The target is a bacterial deazaflavin-dependent oxidoreductase of the nitroreductase family: MLFGDEHVRRYEETDGEVGHIWQNDAPVLILTTTGRKTGQPRKFALIYQEHEGDYVIVASKSGADSHPGWYLNLQADPEVGVQVGADKFTARARTASSAEKAELWPKMVKVWPSYDEYQEKTDRDIPVVVLERG

The starting binder is a nanobody (VHH) of 121 residues: QVQLVETGGGLVQPGGSLRLSCTASGFTLRGFDMNWVRQAPGKGLEWLSSILGRRGTLLYADSVKGRFTISRDNAKNTLYLQMNSLQPDDTAVYFCAKLEIDLFNLAYSYWGQGTQVTVSS

In silico complex, binder last:
């Protein structure tokens, strides 16, 4: 059953009028990465928070022991596309430092409480990613 | 193999109550974000409620707050939805679903077959 791709499609078609707010009022952005193997754009709907003019996302994969593919893509090519509602821009993605993650993590838990439990499930240090507008 | 099986649907009069059950096999419910969703005839999916992880944080859509209660019995590996004050617009197929966030976007990874709830005179 295709939910994730339909969410991206509707979000883009409506400039986020459909899809910007997800269950429990979680805000969602569309991230576009370059596929590290194919070179093709790959699009993802991700929960975010705004922080000091930048956007913050979590590479949690629900606590799996491996990183999501989109995280691996942005490590290979950190220039990414971002859409927040109708606002479309390019950003440079970076992994938050340990100190930054400690500051940002509680902010992400406020919008999605399960992030704490995802971290408990795995020895992987779940990355927090900062999308800096350029 | 992961399976979710919903039961407890049926025909009920307006104002009535039903309790839906969802029995999981192939994984332990307690550690995961479990959800109830429904699909009314000719409409898209509507999220109703979640019970999140081991801590069991409860979330409800505004449309069902005060009428529906999500719970689970970890010994039976079973998720429940108690539905009170049912009205005809609650008529739908009800699914339990396991959420896996950031895997392939925001998607439910496993679904049951659903159980039909019909509220009519």
């Amino acid at each position: 059953m295709l939910f994730g791709d339909e969410h991206v499609r509707r979000y883009e078609e409506t400039d986020g009028e459909v899809g910007h707010i997800w269950q429990n009022d979680a805000p969602v952005l569309i991230l576009t990465t370059t596929g590290r193997k194919t070179g093709q754009p790959r699009k993802f709907a991700l929960i975010y928070q705004e922080h000091e003019g930048d956007y913050v996302i979590v590479a949690s994969k629900s606590g799996a022991d491996s990183h999501p593919g989109w995280y691996l893509n942005l490590q290979a090519d950190p220039e990414v596309g971002v859409q927040v509602g109708a606002d479309k821009f390019t950003a440079r993605a970076r992994t938050a430092s340990s100190a930054e993650k400690a500051e940002l993590w509680p902010k992400m838990v406020k919008v999605w409480p399960s992030y704490d439990e995802y971290q408990e499930k795995t020895d992987r240090d779940i990355p927090v990613v900062v999308l800096e507008r350029g | 193999q992961v399976q979710l099986v919903e039961t407890g649907g049926g025909l009920v009069q307006p104002g009535g109550s039903l309790r839906l059950s969802c029995t999981a096999s192939g994984f332990t419910l307690r550690g995961f974000d479990m959800n109830w969703v429904r699909q009314a005839p000719g409409k898209g999916l509507e999220w109703l409620s979640s019970i999140l992880g081991r801590r069991g944080t409860l979330l409800y859509a505004d449309s069902v707050k005060g009428r529906f209660t999500i719970s689970r019995d970890n010994a039976k590996n079973t998720l429940y939805l108690q539905m009170n004050s049912l009205q005809p617009d609650d008529t739908a197929v009800y699914f339990c679903a396991k959420l896996e966030i950031d895997l392939f976007n925001l998607a439910y990874s496993y679904w049951g077959q659903g159980t039909q709830v019909t509220v009519s005179s």

Residues are numbered sequentially along each chain, not by an antibody scheme. All structures and binding effects described here come from computation, and none has been measured at the bench.

The site combines hydrophobic and polar surfaces. From the binder's CDR3, Leu99, Ile101 and Leu106 cover target Trp22, Val28, Ile47 and Trp112, while binder Ile101 and Asp102 hydrogen-bond to the target's Ser60–Ser62 loop. CDR1 and CDR2 meet the target helix spanning Pro113 to Lys121, whose acidic residues pair with binder Arg55. Target Gln23 forms hydrogen bonds with binder Asn35, Ser50 and Tyr108, and the nanobody framework rests on target Phe3.

## Variant 1: position 103

With p.Leu103Asp in CDR3, predicted affinity increases over the starting design. Both side chains lie against target Lys61, but aspartate brings a negative charge near that lysine, a plausible advantage even without a modelled salt bridge. The neighbouring binder residues also gain contacts: Ile101 with target Tyr115, and Asp102 with target Ser60 and the Lys61 backbone. This variant becomes the running best.

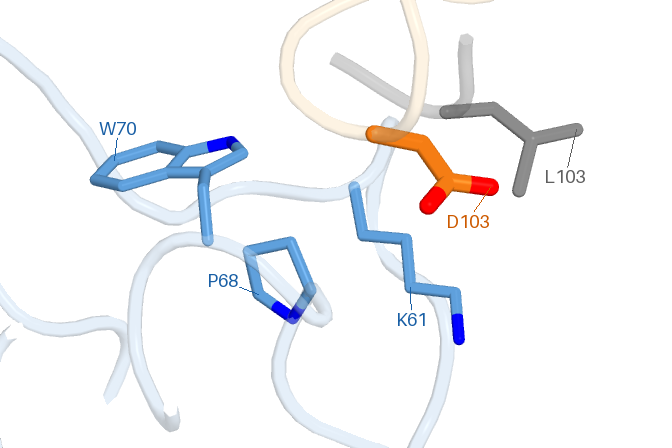
The p.Leu103Asp mutation, with the old side chain in gray, the new one in orange, and target Lys61, Pro68 and Trp70 in blue. Throughout, dashed lines are the polar contacts of just the one model drawn; only those that persist from model to model count as bonds in the text.

## Variant 2: position 52

Computed binding goes down with p.Leu52Gln in CDR2. Leucine rests against target Pro113, whereas glutamine hydrogen-bonds to target Ser114. Binder Ile101 also loses its backbone pairing with target Ser62 and its packing against Trp112 and Tyr115. The new polar bonds apparently fail to repay these losses, and leucine stays.

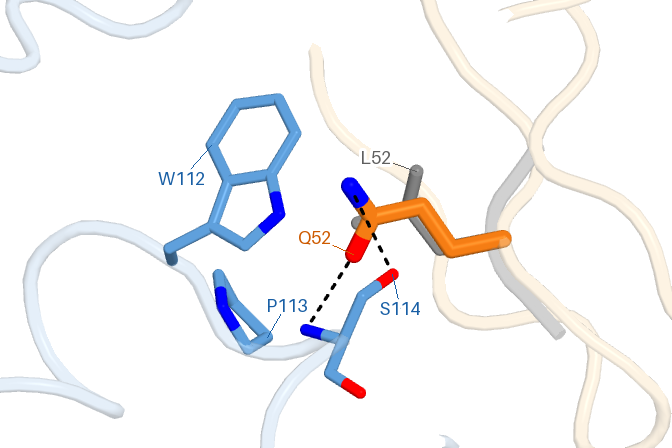
The p.Leu52Gln mutation beside target Trp112, Pro113 and Ser114.

## Variant 3: position 52

At the same position, p.Leu52Met is predicted to be severely damaging. Packing shifts from target Pro113 to Trp112. Binder Asp103 gains a hydrogen bond to the target Gly69 backbone, but binder Asp102 loses bonds to target Lys61 and Tyr115. Hydrophobicity alone seems insufficient here, and leucine's branched shape may matter.

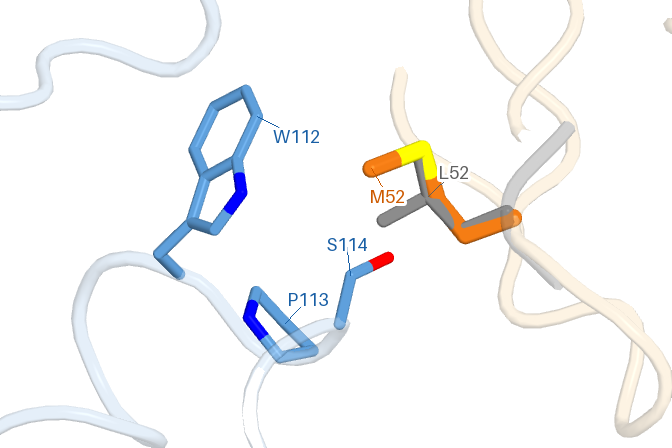
Target Trp112, Pro113 and Ser114 around p.Leu52Met.

## Variant 4: position 32

In CDR1, p.Phe32Asp makes predicted binding weaker. Phenylalanine only grazes target Lys121, and aspartate forms a salt bridge with it. In CDR3, however, Asp102 loses contacts with target Ser60 and Ile101 with target Tyr115, although binder Asp103 gains some. An added salt bridge need not improve the interface as a whole, and this one is not kept.

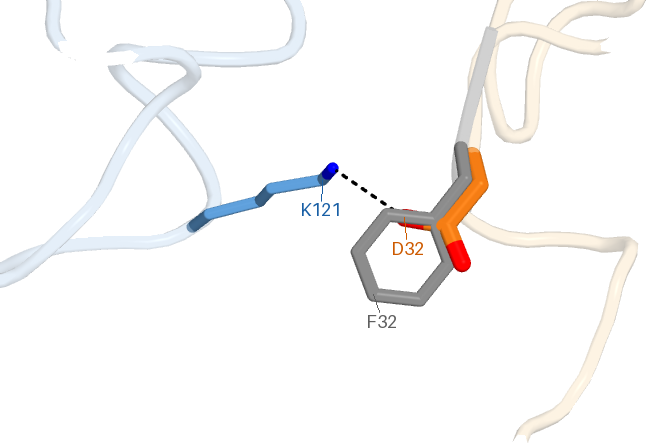
The p.Phe32Asp mutation next to target Lys121.

## Variant 5: position 99

Predicted affinity decreases when CDR3 takes p.Leu99Phe. Leucine touches both Trp22 and Trp112 of the target, while phenylalanine keeps only Trp22. A rigid ring probably fits between these tryptophans less well than the smaller aliphatic side chain, which is retained.

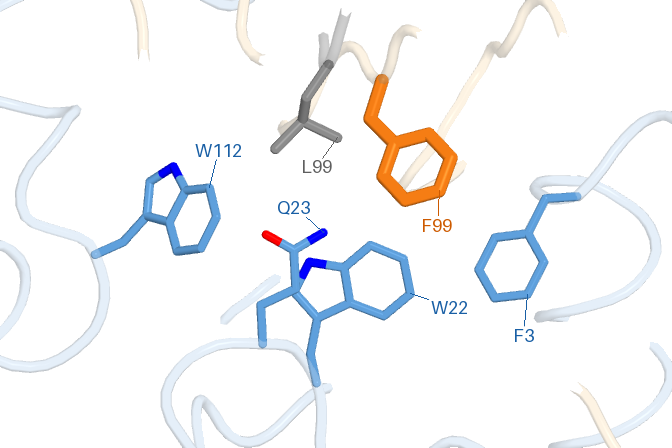
The p.Leu99Phe mutation among target Phe3, Trp22, Gln23 and Trp112.

## Variant 6: position 106

With p.Leu106Asp in CDR3, computed binding goes down sharply. Leucine nestles against target Trp22, Val28 and Ile47, and its backbone hydrogen-bonds to that of target Gly4. The variant cannot be placed reliably on the target, so its contacts are unknown. A likely cause is the cost of stripping water from a carboxylate to set it against nonpolar groups.

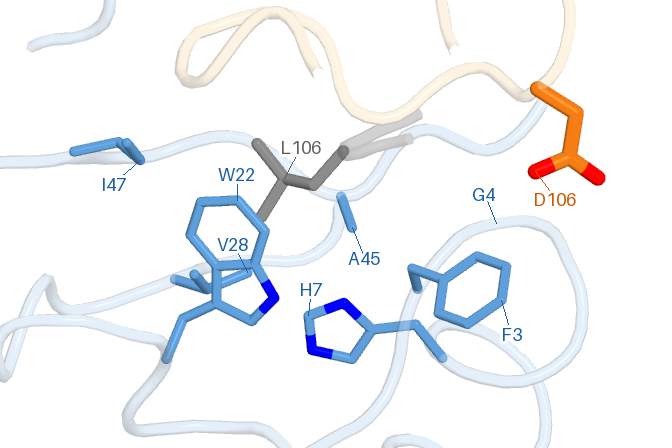
The p.Leu106Asp variant laid onto the earlier design's pose, near target Gly4, Trp22, Val28 and Ile47.

## Variant 7: position 57

The CDR2 mutation p.Thr57Met is predicted to be advantageous. Threonine and methionine both contact target Pro113, but the longer, less polar methionine may cover the proline ring better. Nearby, binder Leu52 moves from target Pro113 to Trp112, while framework Leu45 and Trp47 give up contacts with target Met1 and Asn24, respectively. Met57 joins Asp103 in the running best.

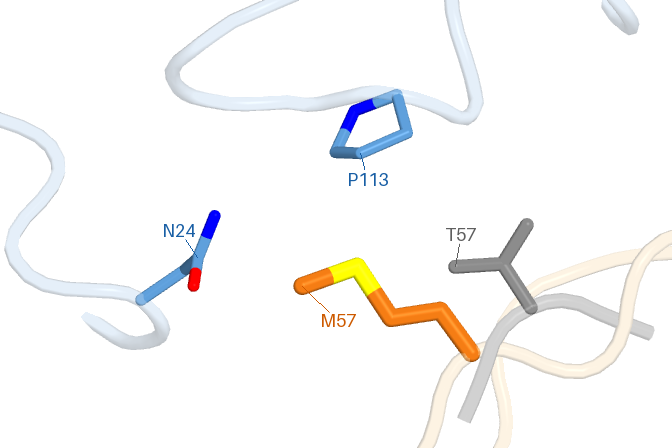
The p.Thr57Met mutation with target Asn24 and Pro113.

## Variant 8: position 32

Against the new running best, p.Phe32Asn gives weaker predicted binding. Both side chains make only marginal contact with target Lys121, so the local contacts do not explain the result. Farther away, binder Leu106 loses its backbone bond to target Gly4. Since aspartate also fares worse here, phenylalanine may help support the binder's own loops.

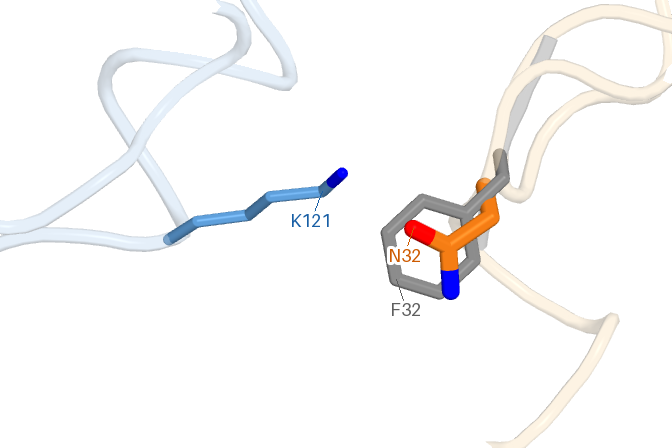
Target Lys121 beside p.Phe32Asn.

## Variant 9: position 59

Predicted affinity decreases greatly with p.Leu59Asp in CDR2. In the running best, leucine lies against target Asn24 and Trp112, whereas the aspartate variant has no dependable modelled arrangement. A short, charged side chain is presumably a poor substitute for nonpolar cover over the tryptophan.

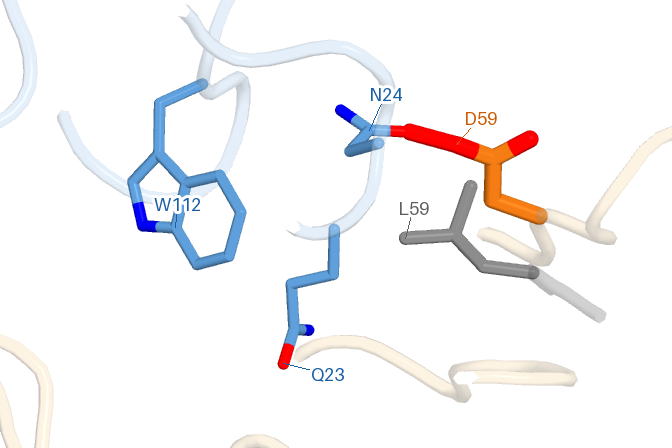
The p.Leu59Asp mutation near target Gln23, Asn24 and Trp112.

## Variant 10: position 108

Computed binding goes up with p.Tyr108Phe in CDR3. Either ring sits against target Phe3. The tyrosine's initial hydrogen bond to target Gln23 is already absent from the running best, so removing the hydroxyl may spare the interface an unpartnered polar group. Binder Arg54 also gains a salt bridge with target Glu120. Phe108 is carried forward with Met57 and Asp103.

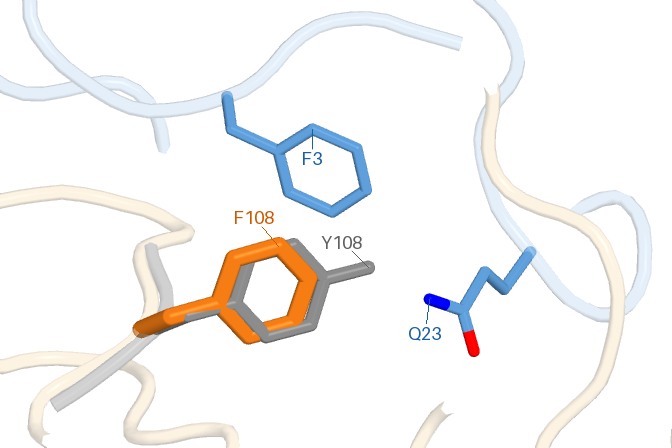
The p.Tyr108Phe mutation alongside target Phe3 and Gln23.

## Variant 11: position 104

The CDR3 mutation p.Phe104Tyr is predicted to be tolerated, with computed binding essentially unchanged. Phenylalanine skims target Arg42, Lys43 and Phe44, while tyrosine contacts and hydrogen-bonds to target Asp5. That bond may merely replace bonds to water, giving little net benefit. The running best keeps phenylalanine.

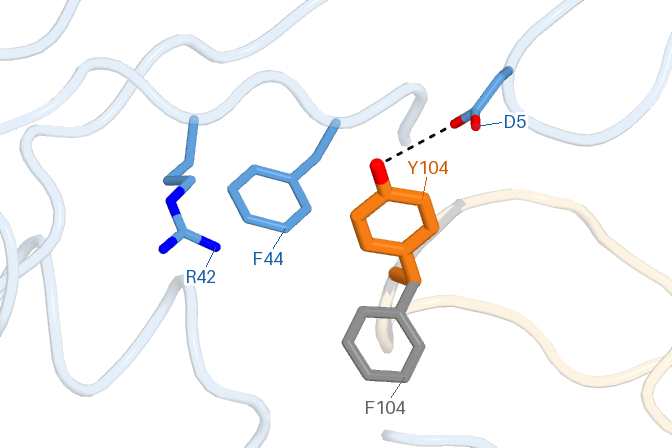
Target Asp5, Arg42 and Phe44 around p.Phe104Tyr.

## Variant 12: position 102

Predicted binding is much weaker with p.Asp102Ser in CDR3. Aspartate fits against target Val58, Ser60 and Tyr115 and hydrogen-bonds to the serine and tyrosine, while its backbone bonds to target Lys61 and Trp70. How the variant would sit is uncertain. Serine is polar too, but probably lacks the reach and the paired oxygens that sustain this network.

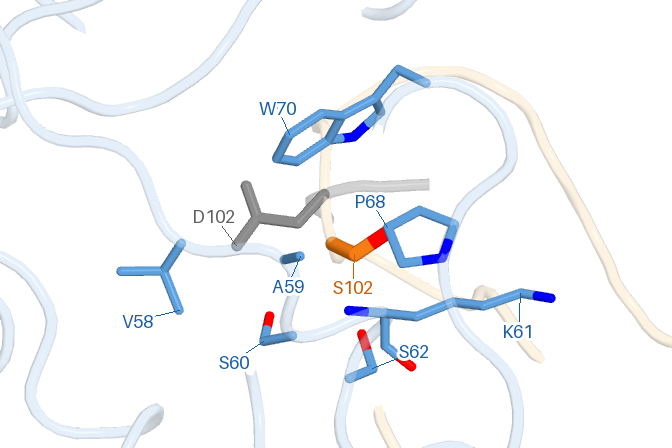
The p.Asp102Ser mutation with target Val58, Ser60, Lys61 and Trp70.

## Variant 13: position 102

With p.Asp102Arg, computed binding goes down steeply. No trustworthy bound arrangement emerges. Arginine is much longer than aspartate and donates hydrogen bonds where the carboxylate accepts them. Taken with serine, this suggests that the pocket by target Ser60 and Tyr115 suits a compact carboxylate specifically, and Asp102 remains in the binder.

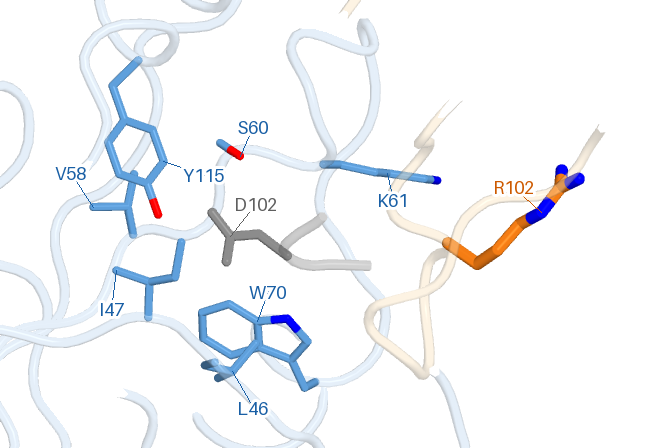
The p.Asp102Arg variant superimposed on the earlier design's pose, among target Val58, Ser60, Lys61, Trp70 and Tyr115.

## Variant 14: position 106

The mutation p.Leu106Arg is predicted to be highly damaging. It removes the leucine that covers target Trp22, Val28 and Ile47, and leaves the binder's placement unresolved. Charges of both signs fare badly here, which points to a need for nonpolar packing on this patch.

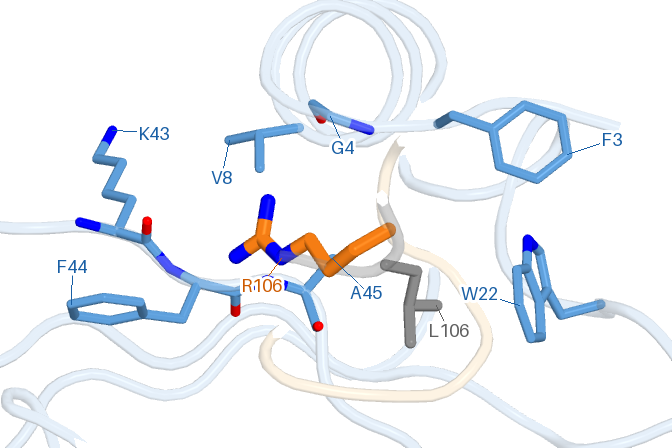
The p.Leu106Arg variant overlaid on the earlier design's pose, with target Phe3, Gly4, Val8, Trp22 and Ala45.

## Variant 15: position 50

In CDR2, p.Ser50Asp decreases predicted affinity. Aspartate preserves serine's hydrogen bond to target Gln23 and adds packing against it, but the CDR3 contacts rearrange. Binder Ile101 and Asp102 lose their backbone pairing with target Ser62 and Lys61, and Asp102 loses its bond to target Tyr115. New bonds from binder Asp102 to the target loop's backbone, and contact between binder Asn105 and target Phe44, seem not to compensate. Serine stays.

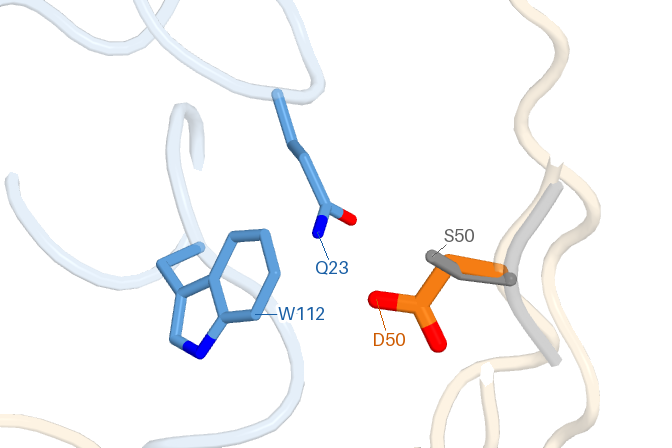
The p.Ser50Asp mutation beside target Gln23 and Trp112.

## Variant 16: position 53

Predicted binding is far weaker after p.Gly53Phe in CDR2. Glycine scarcely reaches target Ser114 and Glu117, whereas phenylalanine presses against target Glu117, Tyr118 and Lys121. The added contacts do not account for the drop. The ring may crowd the helix, or the binder loop may need a backbone shape that glycine adopts easily.

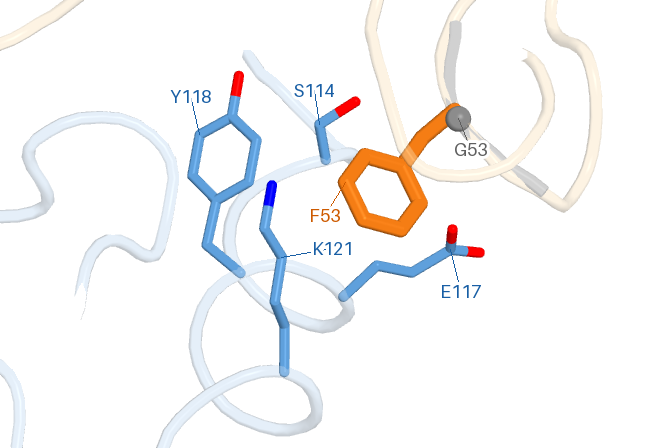
The p.Gly53Phe mutation against target Ser114, Glu117, Tyr118 and Lys121.

## The resulting design

The overall best is variant 10, which combines p.Thr57Met, p.Leu103Asp and p.Tyr108Phe. Its predicted binding is much stronger than that of the starting design, and its interface is modelled with confidence.

Its sequence is: QVQLVETGGGLVQPGGSLRLSCTASGFTLRGFDMNWVRQAPGKGLEWLSSILGRRGMLLYADSVKGRFTISRDNAKNTLYLQMNSLQPDDTAVYFCAKLEIDDFNLAFSYWGQGTQVTVSS

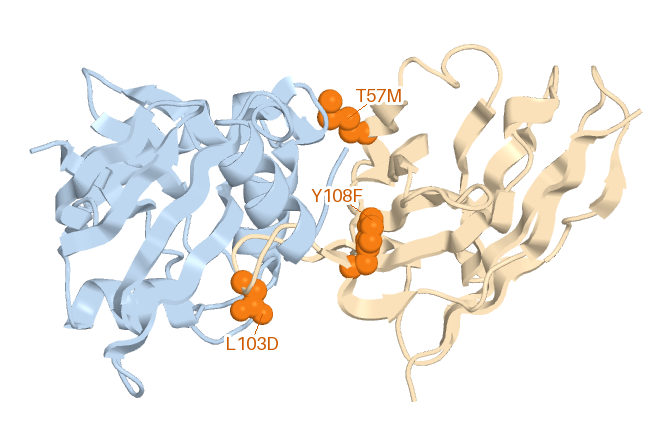
The whole final complex, with the target in pale blue, the binder in pale orange, and the side chains that differ from the start as orange spheres.

## What this target wants

The predictions favor an interface anchored by CDR3. Binder position 102 calls for aspartate to bond with target Ser60 and Tyr115, and position 106 for a hydrophobe such as leucine over target Trp22, Val28 and Ile47. Around target Trp112, leucine is preferred at binder positions 52, 59 and 99 over each replacement tried. Binder Ile101, Asp33, Arg54 and Arg55 also contact the target helix, although no variant tests their importance.

Around this core, computed binding benefits from aspartate at binder position 103 near target Lys61, methionine at 57 on target Pro113, and phenylalanine at 108 on target Phe3. The predictions also favor keeping binder Phe32, Ser50 and Gly53, while position 104 accepts phenylalanine or tyrosine.

They argue against charge at binder position 106, aspartate at 59, bulk at 53, and giving up the carboxylate at 102. They also disfavor a new hydrogen bond or salt bridge that comes at the expense of CDR3's existing contacts with the target's Ser60–Ser62 loop and Tyr115.